# Shaping a nanobody against a LysR family regulator

The starting design is a nanobody that sits against a largely helical face of a LysR family transcriptional regulator from Azospirillum. All structures and changes in binding described here come from computation, not measurement.

Target sequence: MTRLRIRIDFDTGGSVGPGKIMLLERIRETGSISAAARTLDMSYRRAWLLVDDLNRIFAEPVVSAAVGGKHGGGTALTAFGERVIEHYRAVERDAFAATTPRLEALEGMLNAGYGAGSNPADDGSFSGDPGLKPGCKPA

Starting nanobody: QVQLAESGGGLVQPGGSLRLSCSASGGDIDDYVMGWYRQAPGKQRELVASIGSVRSGLTNYADSVKGRFTISRDNVEKRVYLEMNNLKPEDTAVYYCNALSFVSDYWGQGTQVTVSS

The two are predicted to dock like this:
Amino acid sequence: MTRLRIRIDFDTGGSVGPGKIMLLERIRETGSISAAARTLDMSYRRAWLLVDDLNRIFAEPVVSAAVGGKHGGGTALTAFGERVIEHYRAVERDAFAATTPRLEALEGMLNAGYGAGSNPADDGSFSGDPGLKPGCKPA
Amino acid sequence: QVQLAESGGGLVQPGGSLRLSCSASGGDIDDYVMGWYRQAPGKQRELVASIGSVRSGLTNYADSVKGRFTISRDNVEKRVYLEMNNLKPEDTAVYYCNALSFVSDYWGQGTQVTVSS
């Protein structure tokens, strides 16, 4: 199934993409940065940098300390963080819906035999990351 | 550029307390995720505690130190602290301060903590 992967680069220099949003969603599910990182096969240090960056990008924290968490004072997605996820996923849905005719045209131009024996390394990420853009692209 | 220096280590009895300090020079650490790591002889370096950048302020602790250790940062003096309470012999290690960003990973030279009768 054809997918769009959207990175938003803000004029202030911050960016948000599917990887950062997935990390927030996994923090919501697990209550822990460490556990969230494991579900994404991501190092703890990288997850920490991404959470720290998200808390700097927006006017309010998207992740904060939680009282009495499963791991003794874990982490929680804030109400502000929930809105960030909601808006990002809405951008994805709206962009996909608005571009469906263009995507269908591109699909009609595909080589039907491409997948046989090919190396599918290019997923729109030139760093080889799973869609996350850590500080190697700070602006 | 950023240089980190740890202090406050020493010899202490089981159940005792120590406060480690990490000072930074040669650059600003406000935007760094700061951490304390430790390494006992013959073992790999392990995370003890971490604290987010000044704006973020989140903290995290290894399970073995939760409830006993507290990480904090003084953003005026550009220092990071590790308050260690109820120390145990297994806390004996060299403790290292770390400053981490997407592009930089700085380490101090370490300070020895020994918990022994």
């Amino acid at each position: 199934m054809t997918r769009l992967r959207i990175r938003i680069d803000f004029d202030t220099g911050g960016s948000v993409g599917p990887g950062k949003i997935m990390l927030l969603e996994r923090i919501r599910e697990t209550g822990s940065i460490s556990a969230a990182a494991r579900t994404l096969d991501m190092s703890y240090r990288r997850a920490w940098l991404l959470v720290d960056d998200l808390n700097r990008i927006f006017a309010e924290p998207v992740v904060s300390a939680a009282v009495g968490g499963k791991h003794g004072g874990g982490t929680a997605l804030t109400a502000f963080g929930e809105r960030v996820i909601e808006h990002y996923r809405a951008v994805e849905r709206d962009a996909f819906a608005a571009t469906t005719p263009r995507l269908e045209a591109l699909e009609g131009m595909l080589n039907a035999g491409y997948g046989a024996g090919s190396n599918p390394a290019d997923d729109g990420s030139f760093s080889g990351d799973p869609g996350l853009k850590p500080g190697c692209k700070p602006a | 550029q950023v240089q980190l220096a740890e202090s406050g280590g020493g010899l202490v009895q089981p159940g005792g307390s120590l406060r480690l300090s990490c000072s930074a020079s040669g650059g600003d650490i406000d935007d760094y995720v700061m951490g304390w790591y430790r390494q006992a002889p013959g073992k790999q370096r392990e995370l003890v505690a971490s604290i987010g950048s000044v704006r973020s302020g989140l903290t995290n602790y290894a399970d073995s130190v939760k409830g006993r250790f507290t990480i904090s940062r003084d953003n005026v003096e550009k220092r990071v602290y590790l308050e260690m309470n109820n120390l145990k012999p297994e806390d004996t290690a060299v403790y290292y301060c770390n400053a981490l960003s997407f592009v930089s990973d700085y380490w101090g030279q370490g300070t020895q903590v020994t918990v022994s009768s």

Residues are numbered sequentially along each chain, not by an antibody scheme, and belong to the binder unless marked as the target's.

Of the binding loops, CDR1 rests Val33 against target Trp48 and Asp52. In CDR2, Ser53 and Ser56 hydrogen-bond to target Asp52, while Arg55 bonds to the target's backbone. In CDR3, Leu100 and Phe102 meet target Leu49, and Asp105 forms a salt bridge with target Arg45. From the framework, Tyr37 bonds to that arginine and Asn60 to target Tyr44.

## Ser53Gly, Arg55Ala and Leu100Val

Is this variant expected to keep, gain or lose binding? It is likely to lose a great deal.

Ser53 gives up the hydroxyl that bonds to target Asp52, Arg55 the side chain that reaches the backbone of target Asn55, Phe58 and Ala59, and Leu100 some of its reach toward target Arg45 and Leu49. No reliable placement emerges, and any of these losses could be responsible. The starting design remains the template, the best design so far, on which each trial is built.

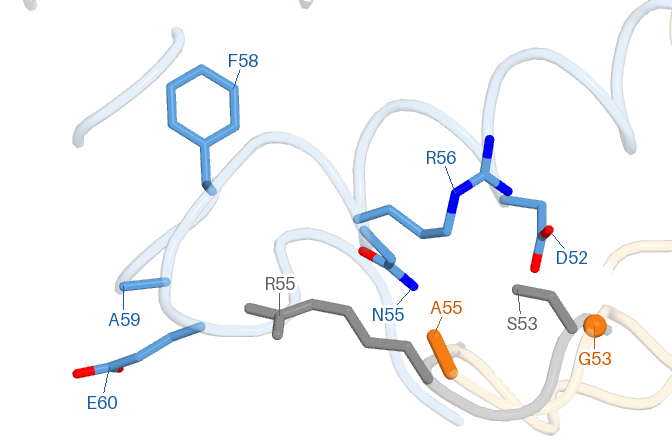
Arg55Ala and Ser53Gly near target Asp52, Asn55, Phe58 and Ala59, with old side chains gray, new ones orange and target residues blue. The close-ups each come from a single predicted structure, whose polar contacts are dashed; a bond that most other predictions lack is treated as absent in the text.

## Ser50Gly and Val54Ser

How would you describe the predicted impact of these substitutions on binding? Positive, most likely.

Val54 has no stable contact, whereas Ser54 makes a backbone hydrogen bond with target Asp52 and lies against target Asn55. Gly50 forfeits hydrogen bonds to target Tyr44 and Trp48. Nearby, Arg55 loses some contacts, and Ser56 trades its bond to target Asp52 for contact with target Pro61. A small polar residue at 54 plausibly suits this polar patch, though neither substitution is tested alone. Both enter the template.

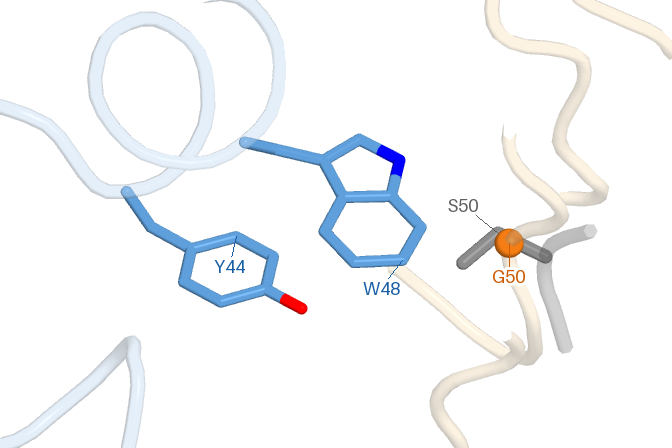
Ser50Gly beside target Tyr44 and Trp48.

## Ser54Thr and Ser101Pro

Does this pair confer improved recognition of the target? No, predicted recognition worsens sharply.

Threonine adds a methyl group where Ser54 meets target Asp52 and Asn55. Ser101 only grazes target Leu49, but proline restricts the backbone and might reshape CDR3. The variant cannot be placed with confidence, so both explanations are tentative, and the template stands.

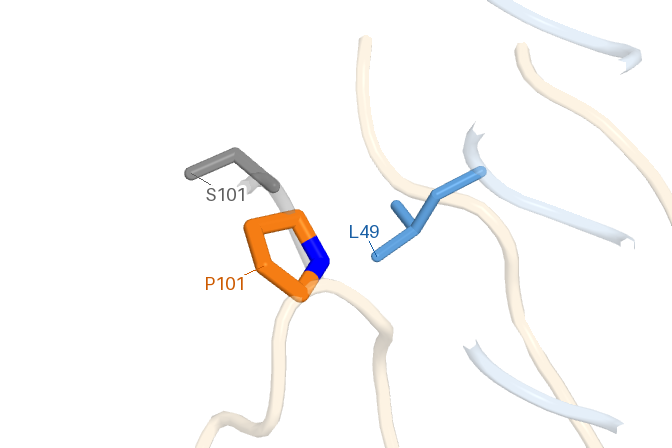
Ser101Pro beside target Leu49.

## Ile51Ser, Ser54Ala and Asp105Leu

Are these substitutions tolerated without loss of affinity? No, much of the predicted affinity is lost.

Leu105 cannot replace the salt bridge to target Arg45, and Ala54 keeps no lasting hold on target Asp52 or Asn55. Position 51 merely brushes target Trp48 before and after. Lost polar pairing is a reasonable explanation, and none of the substitutions is kept.

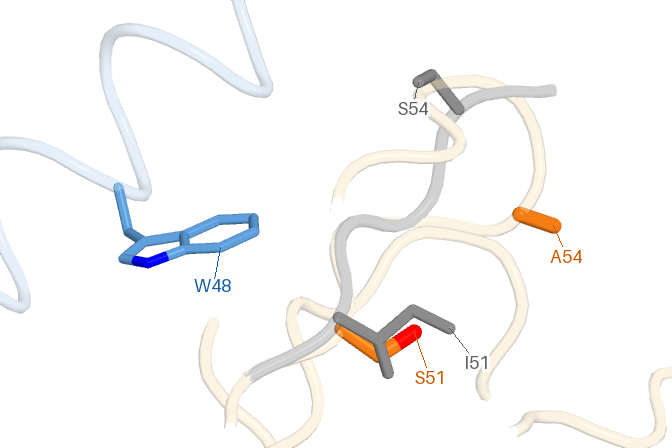
Ser54Ala and Ile51Ser with target Trp48, the old binder laid onto the new pose.

## Gly50Ser, Ser54Trp and Phe102Leu

Would this combination disrupt binding? Yes, modelled binding is badly disrupted.

Trp54 keeps the backbone bond to target Asp52 and adds contact with target Arg56 and Pro61, while position 50 still skims target Trp48. Leu102 retains target Leu49 and meets target Pro130, but loses the phenylalanine's contacts with target Leu50, Asp53 and Leu132. The missing ring may matter, or tryptophan may fit poorly despite its reach. The template is unchanged.

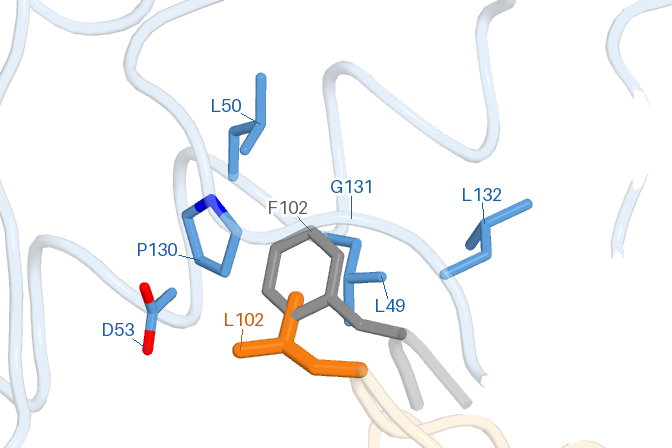
Phe102Leu among target Leu49, Leu50, Asp53, Pro130 and Leu132.

## Gly50Ser, Gly52Phe and Leu100Phe

Should we expect this variant to keep, gain or lose binding? It is predicted to gain.

Where Gly52 hardly reaches the target, Phe52 nestles against target Ile33, Trp48, Val51 and Asp52. The binder shifts: Leu47, Ser50 and Phe100 now press on target Trp48, while Val33 and Leu58 leave it. Ser54 and Ser56 gain hydrogen bonds to target Asp52 and Asn55 respectively, and Asn60 loses its bond to target Tyr44. Covering a mostly hydrophobic patch may explain the gain, but the credit belongs to the set, which enters the template.

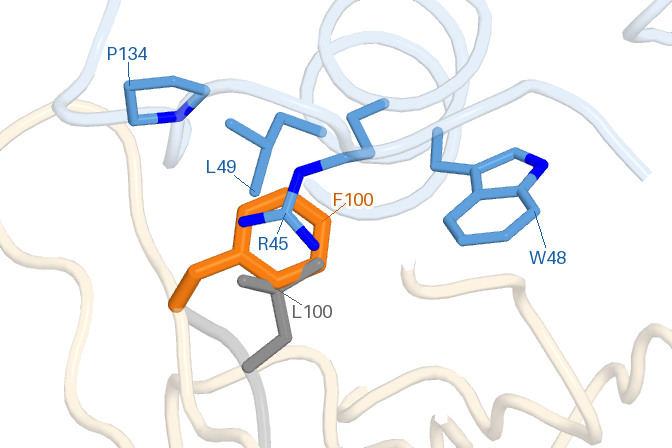
Leu100Phe beside target Arg45, Trp48 and Leu49.

## Ser54Asp and Phe100Glu

What impact is this pair predicted to have on binding? A strongly negative one.

Asp54 would put a negative charge where serine bonds to acidic target Asp52. Glu100 might pair with target Arg45, but replaces a ring lying on target Trp48 and Leu49. Repulsion and lost hydrophobic cover are plausible, although there is no dependable structure to check. The template stays.

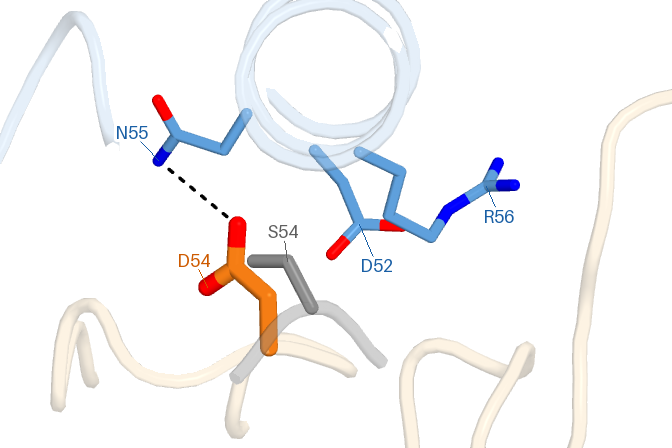
Ser54Asp near target Asp52, Asn55 and Arg56.

## Ser54Thr and Phe100Thr

Do these threonines improve recognition of the target? No, computed recognition is far poorer.

Thr54 loses the serine's bonds to target Asp52, and Ser56 releases target Asn55. Thr100 gains a hydrogen bond to target Arg45 and keeps target Leu49, but no longer reaches target Trp48. The loosened CDR2 network suggests that even an added methyl group may be awkward at 54. Neither substitution is carried forward.

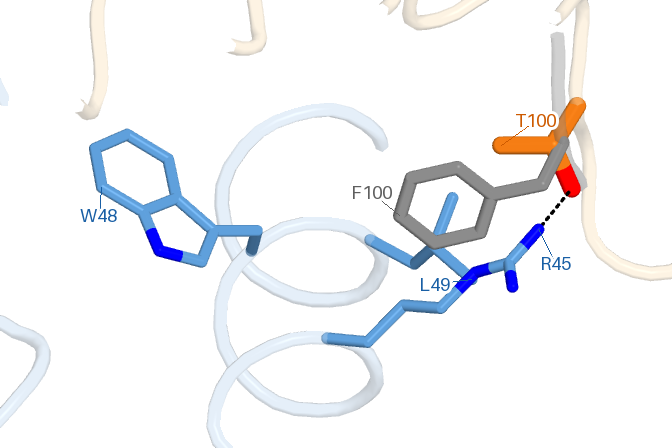
Phe100Thr beside target Arg45, Trp48 and Leu49.

## Val33Asn and Ser101Leu

Is this pair tolerated with affinity intact? No, expected affinity falls steeply.

Val33 lies against target Leu49 and Asp52, and a polar amide may be a poor partner for the leucine. Leu101 adds bulk where serine only skims that same residue. With no trustworthy placement, the cause stays open and the template holds.

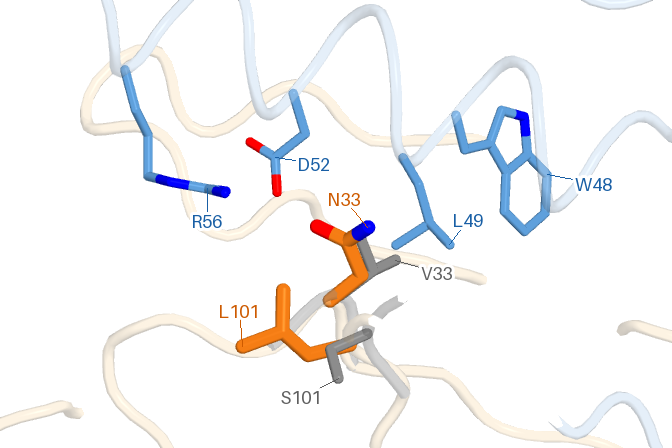
Val33Asn and Ser101Leu near target Trp48, Leu49 and Asp52, the variant laid onto the earlier design's pose.

## Ser53Asp, Ser54Asn and Phe102His

Would these substitutions disrupt binding? Yes, severely, according to the prediction.

Both serines hydrogen-bond to target Asp52, which an incoming aspartate might repel. Histidine offers a more polar ring than phenylalanine to target Leu49 and Leu50. The new contacts are too uncertain to read, and the variant is set aside.

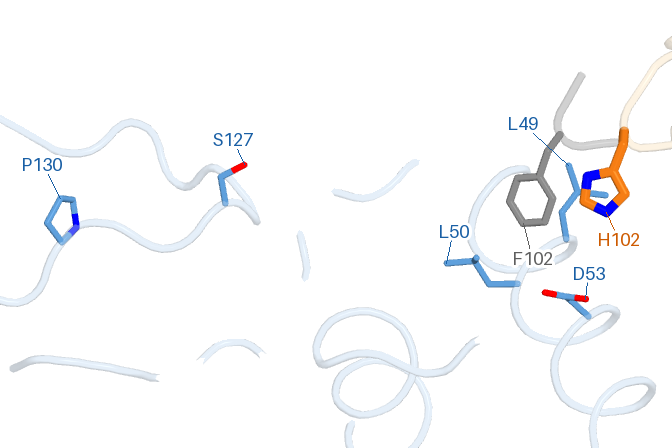
Phe102His near target Leu49, Leu50 and Asp53.

## Ser53Tyr and Ser54Lys

Is binding expected to be kept, gained or lost with this pair? Most likely lost, by a wide margin.

Tyr53 keeps the backbone bond to target Asp52 and leans on target Arg56, but loses the serine's side-chain bonds to both. Lys54 finds no lasting partner, despite a charge that could complement target Asp52, and Ser56 lets go of target Asn55 and Pro61. Short hydroxyl side chains seem to fit here better than long ones. The template remains.

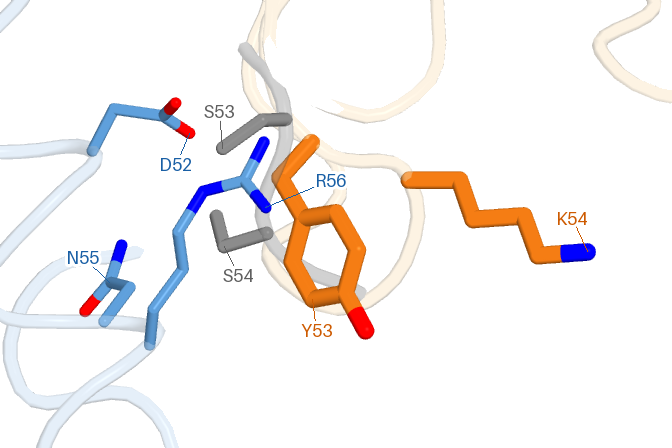
Ser53Tyr and Ser54Lys near target Asp52, Asn55 and Arg56.

## Ser53Val, Asn98Glu and Phe102Tyr

How is this set likely to affect binding? Very negatively, by prediction.

Valine lacks the hydroxyl that Ser53 offers to target Asp52 and Arg56. Glu98 lengthens and charges a side chain that bonds to target Arg45, and Tyr102 brings a hydroxyl toward target Leu49 and Leu50. No convincing complex emerges to show which matters, and the template is retained.

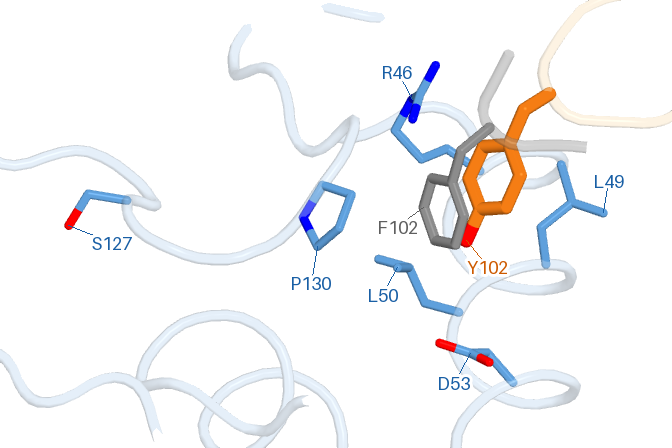
Phe102Tyr near target Arg46, Leu49, Leu50 and Asp53.

## Ser54Ile and Asn98Tyr

Does this pair confer better recognition? No, modelled recognition deteriorates greatly.

Ile54 loses the serine's hold on target Asp52 and Asn55. Tyr98 lies on target Trp48 instead of bonding to target Arg45, and Tyr37 also loses its bond to that arginine. Arg55 gains contacts, but apparently not enough to offset the weakened polar networks. Both substitutions are dropped.

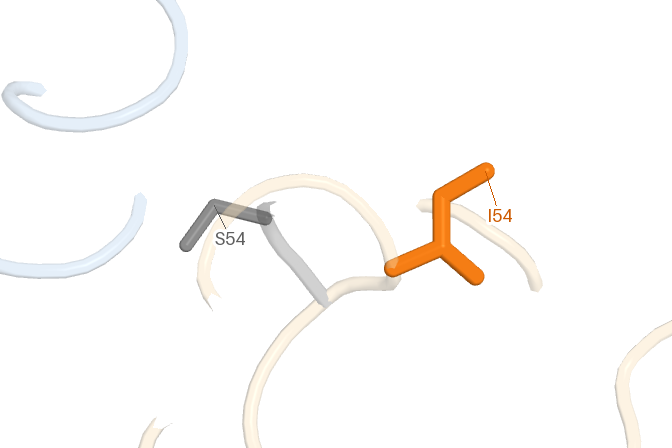
Ser54Ile, with the old binder laid onto the new pose and no target residue close enough to draw.

## Leu58Tyr and Ser101Phe

Can the binder take these aromatic residues without losing affinity? No, a large loss is predicted.

Leu58 fits against target Val63, Ser64 and Thr75, on strands beside the helical face, while Ser101 scarcely meets target Leu49. Either ring might crowd its surroundings, but the variant's position is too uncertain to tell. The template stands.

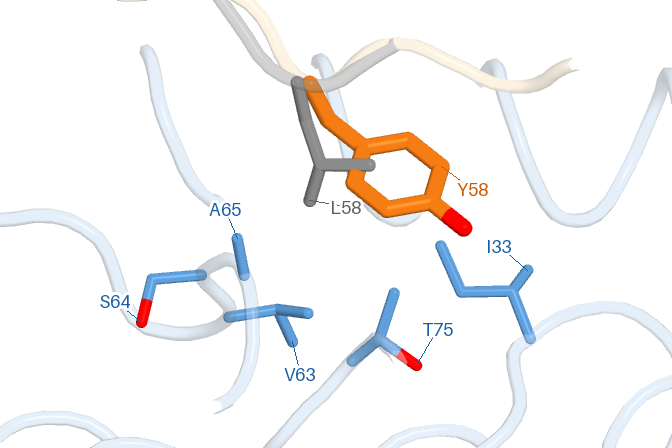
Leu58Tyr near target Val63, Ser64, Ala65 and Thr75, the variant laid onto the earlier design's pose.

## Phe52Met, Phe100Leu and Asp105Leu

Would this set disturb binding? Yes, computed binding suffers heavily.

Met52 keeps most of the ring's contacts but misses target Ile33, Leu100 leaves target Trp48, and Leu105 gives up the salt bridge to target Arg45. The binder shifts, recovering some starting contacts while Asn98 loses its bond to that arginine. Asp105Leu has now appeared in two much poorer variants, which suggests, without isolating it, that the charge matters. The template is unchanged.

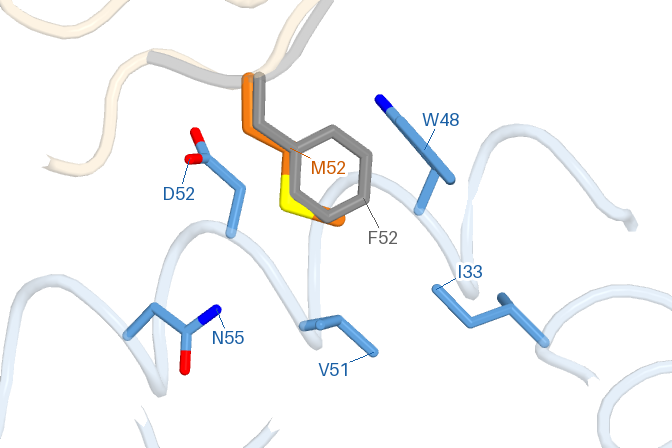
Phe52Met among target Ile33, Trp48, Val51 and Asp52.

## Val33Ile, Phe100Leu and Ser104Ala

Is this variant expected to keep, gain or lose binding? It is likely to gain.

The binder's Ile33 keeps the valine's contacts with target Leu49 and Asp52 and also reaches target Trp48. Leu100 gives up that tryptophan but stays on target Arg45 and Leu49. Position 104 has no stable contact either way. Isoleucine may cover surface that the phenylalanine vacates, though the trial cannot separate their effects. All three substitutions join the template.

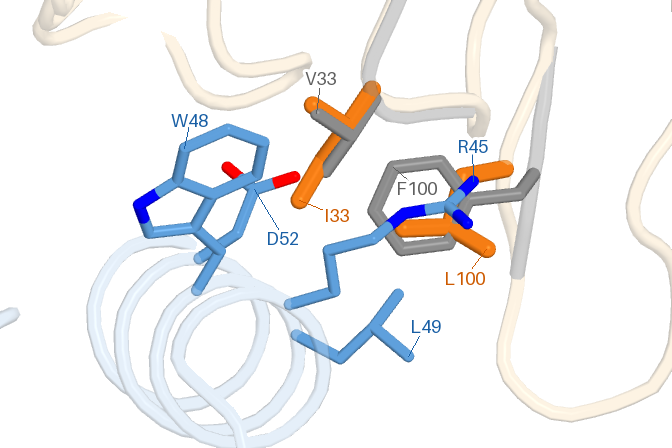
Val33Ile and Phe100Leu beside target Arg45, Trp48, Leu49 and Asp52.

## Ile33Thr, Phe52Gly and Ser54Gly

How would you describe the expected impact of these substitutions on binding? Strongly negative, most likely.

Thr33 and Gly52 remove hydrophobic bulk from around target Trp48, and Gly54 removes a hydroxyl that bonds to target Asp52. The glycines may also loosen CDR2. No reliable arrangement is found to confirm this, and the template stays.

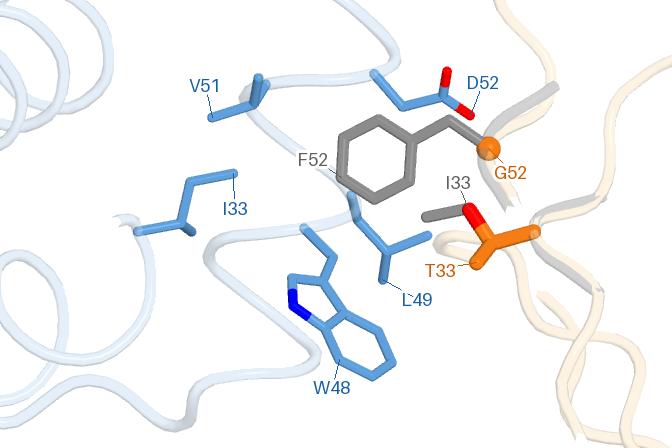
Ile33Thr and Phe52Gly near target Ile33, Trp48, Leu49, Val51 and Asp52, the variant laid onto the earlier design's pose.

## The resulting design

Which design is best overall? It is the template formed by Val33Ile, Phe100Leu and Ser104Ala, which has a confidently modelled interface and far better predicted binding than the start. Its net substitutions are Val33Ile, Gly52Phe, Val54Ser and Ser104Ala, since Ser50 and Leu100 have returned.

Final nanobody: QVQLAESGGGLVQPGGSLRLSCSASGGDIDDYIMGWYRQAPGKQRELVASIFSSRSGLTNYADSVKGRFTISRDNVEKRVYLEMNNLKPEDTAVYYCNALSFVADYWGQGTQVTVSS

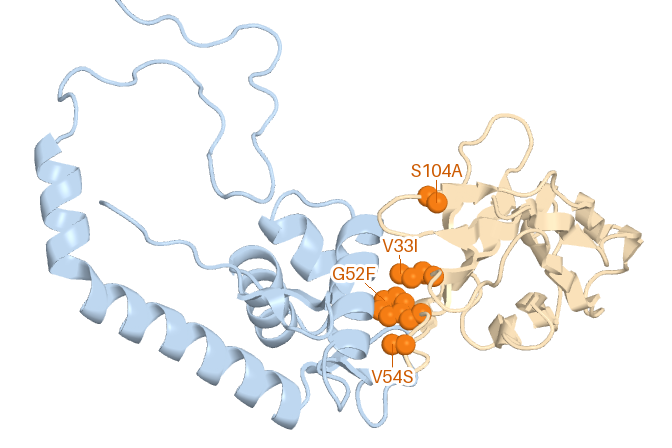
The whole final complex, with the target pale blue, the binder pale orange and side chains that differ from the start as orange spheres.

## What does this target want from a binder?

The predictions favor hydrophobic cover over target Trp48 and Leu49, with polar partners on either side. Ile33 and Phe52 supply that cover along with Phe102 and a leucine or phenylalanine at 100, while Leu58 rests on the neighbouring strands. On one side, the small hydroxyl side chains of Ser53 and Ser54 bond to target Asp52. On the other, acidic Asp105 joins the hydrogen-bonding Tyr37 and Asn98 around target Arg45.

The predictions disfavor variants that replace the serines at 53 and 54, remove the charge at 105, put smaller or more polar residues in the hydrophobic cover, or place proline or bulky side chains at 101. Because every trial combines substitutions, these preferences are inferred from patterns across variants rather than established for any single position.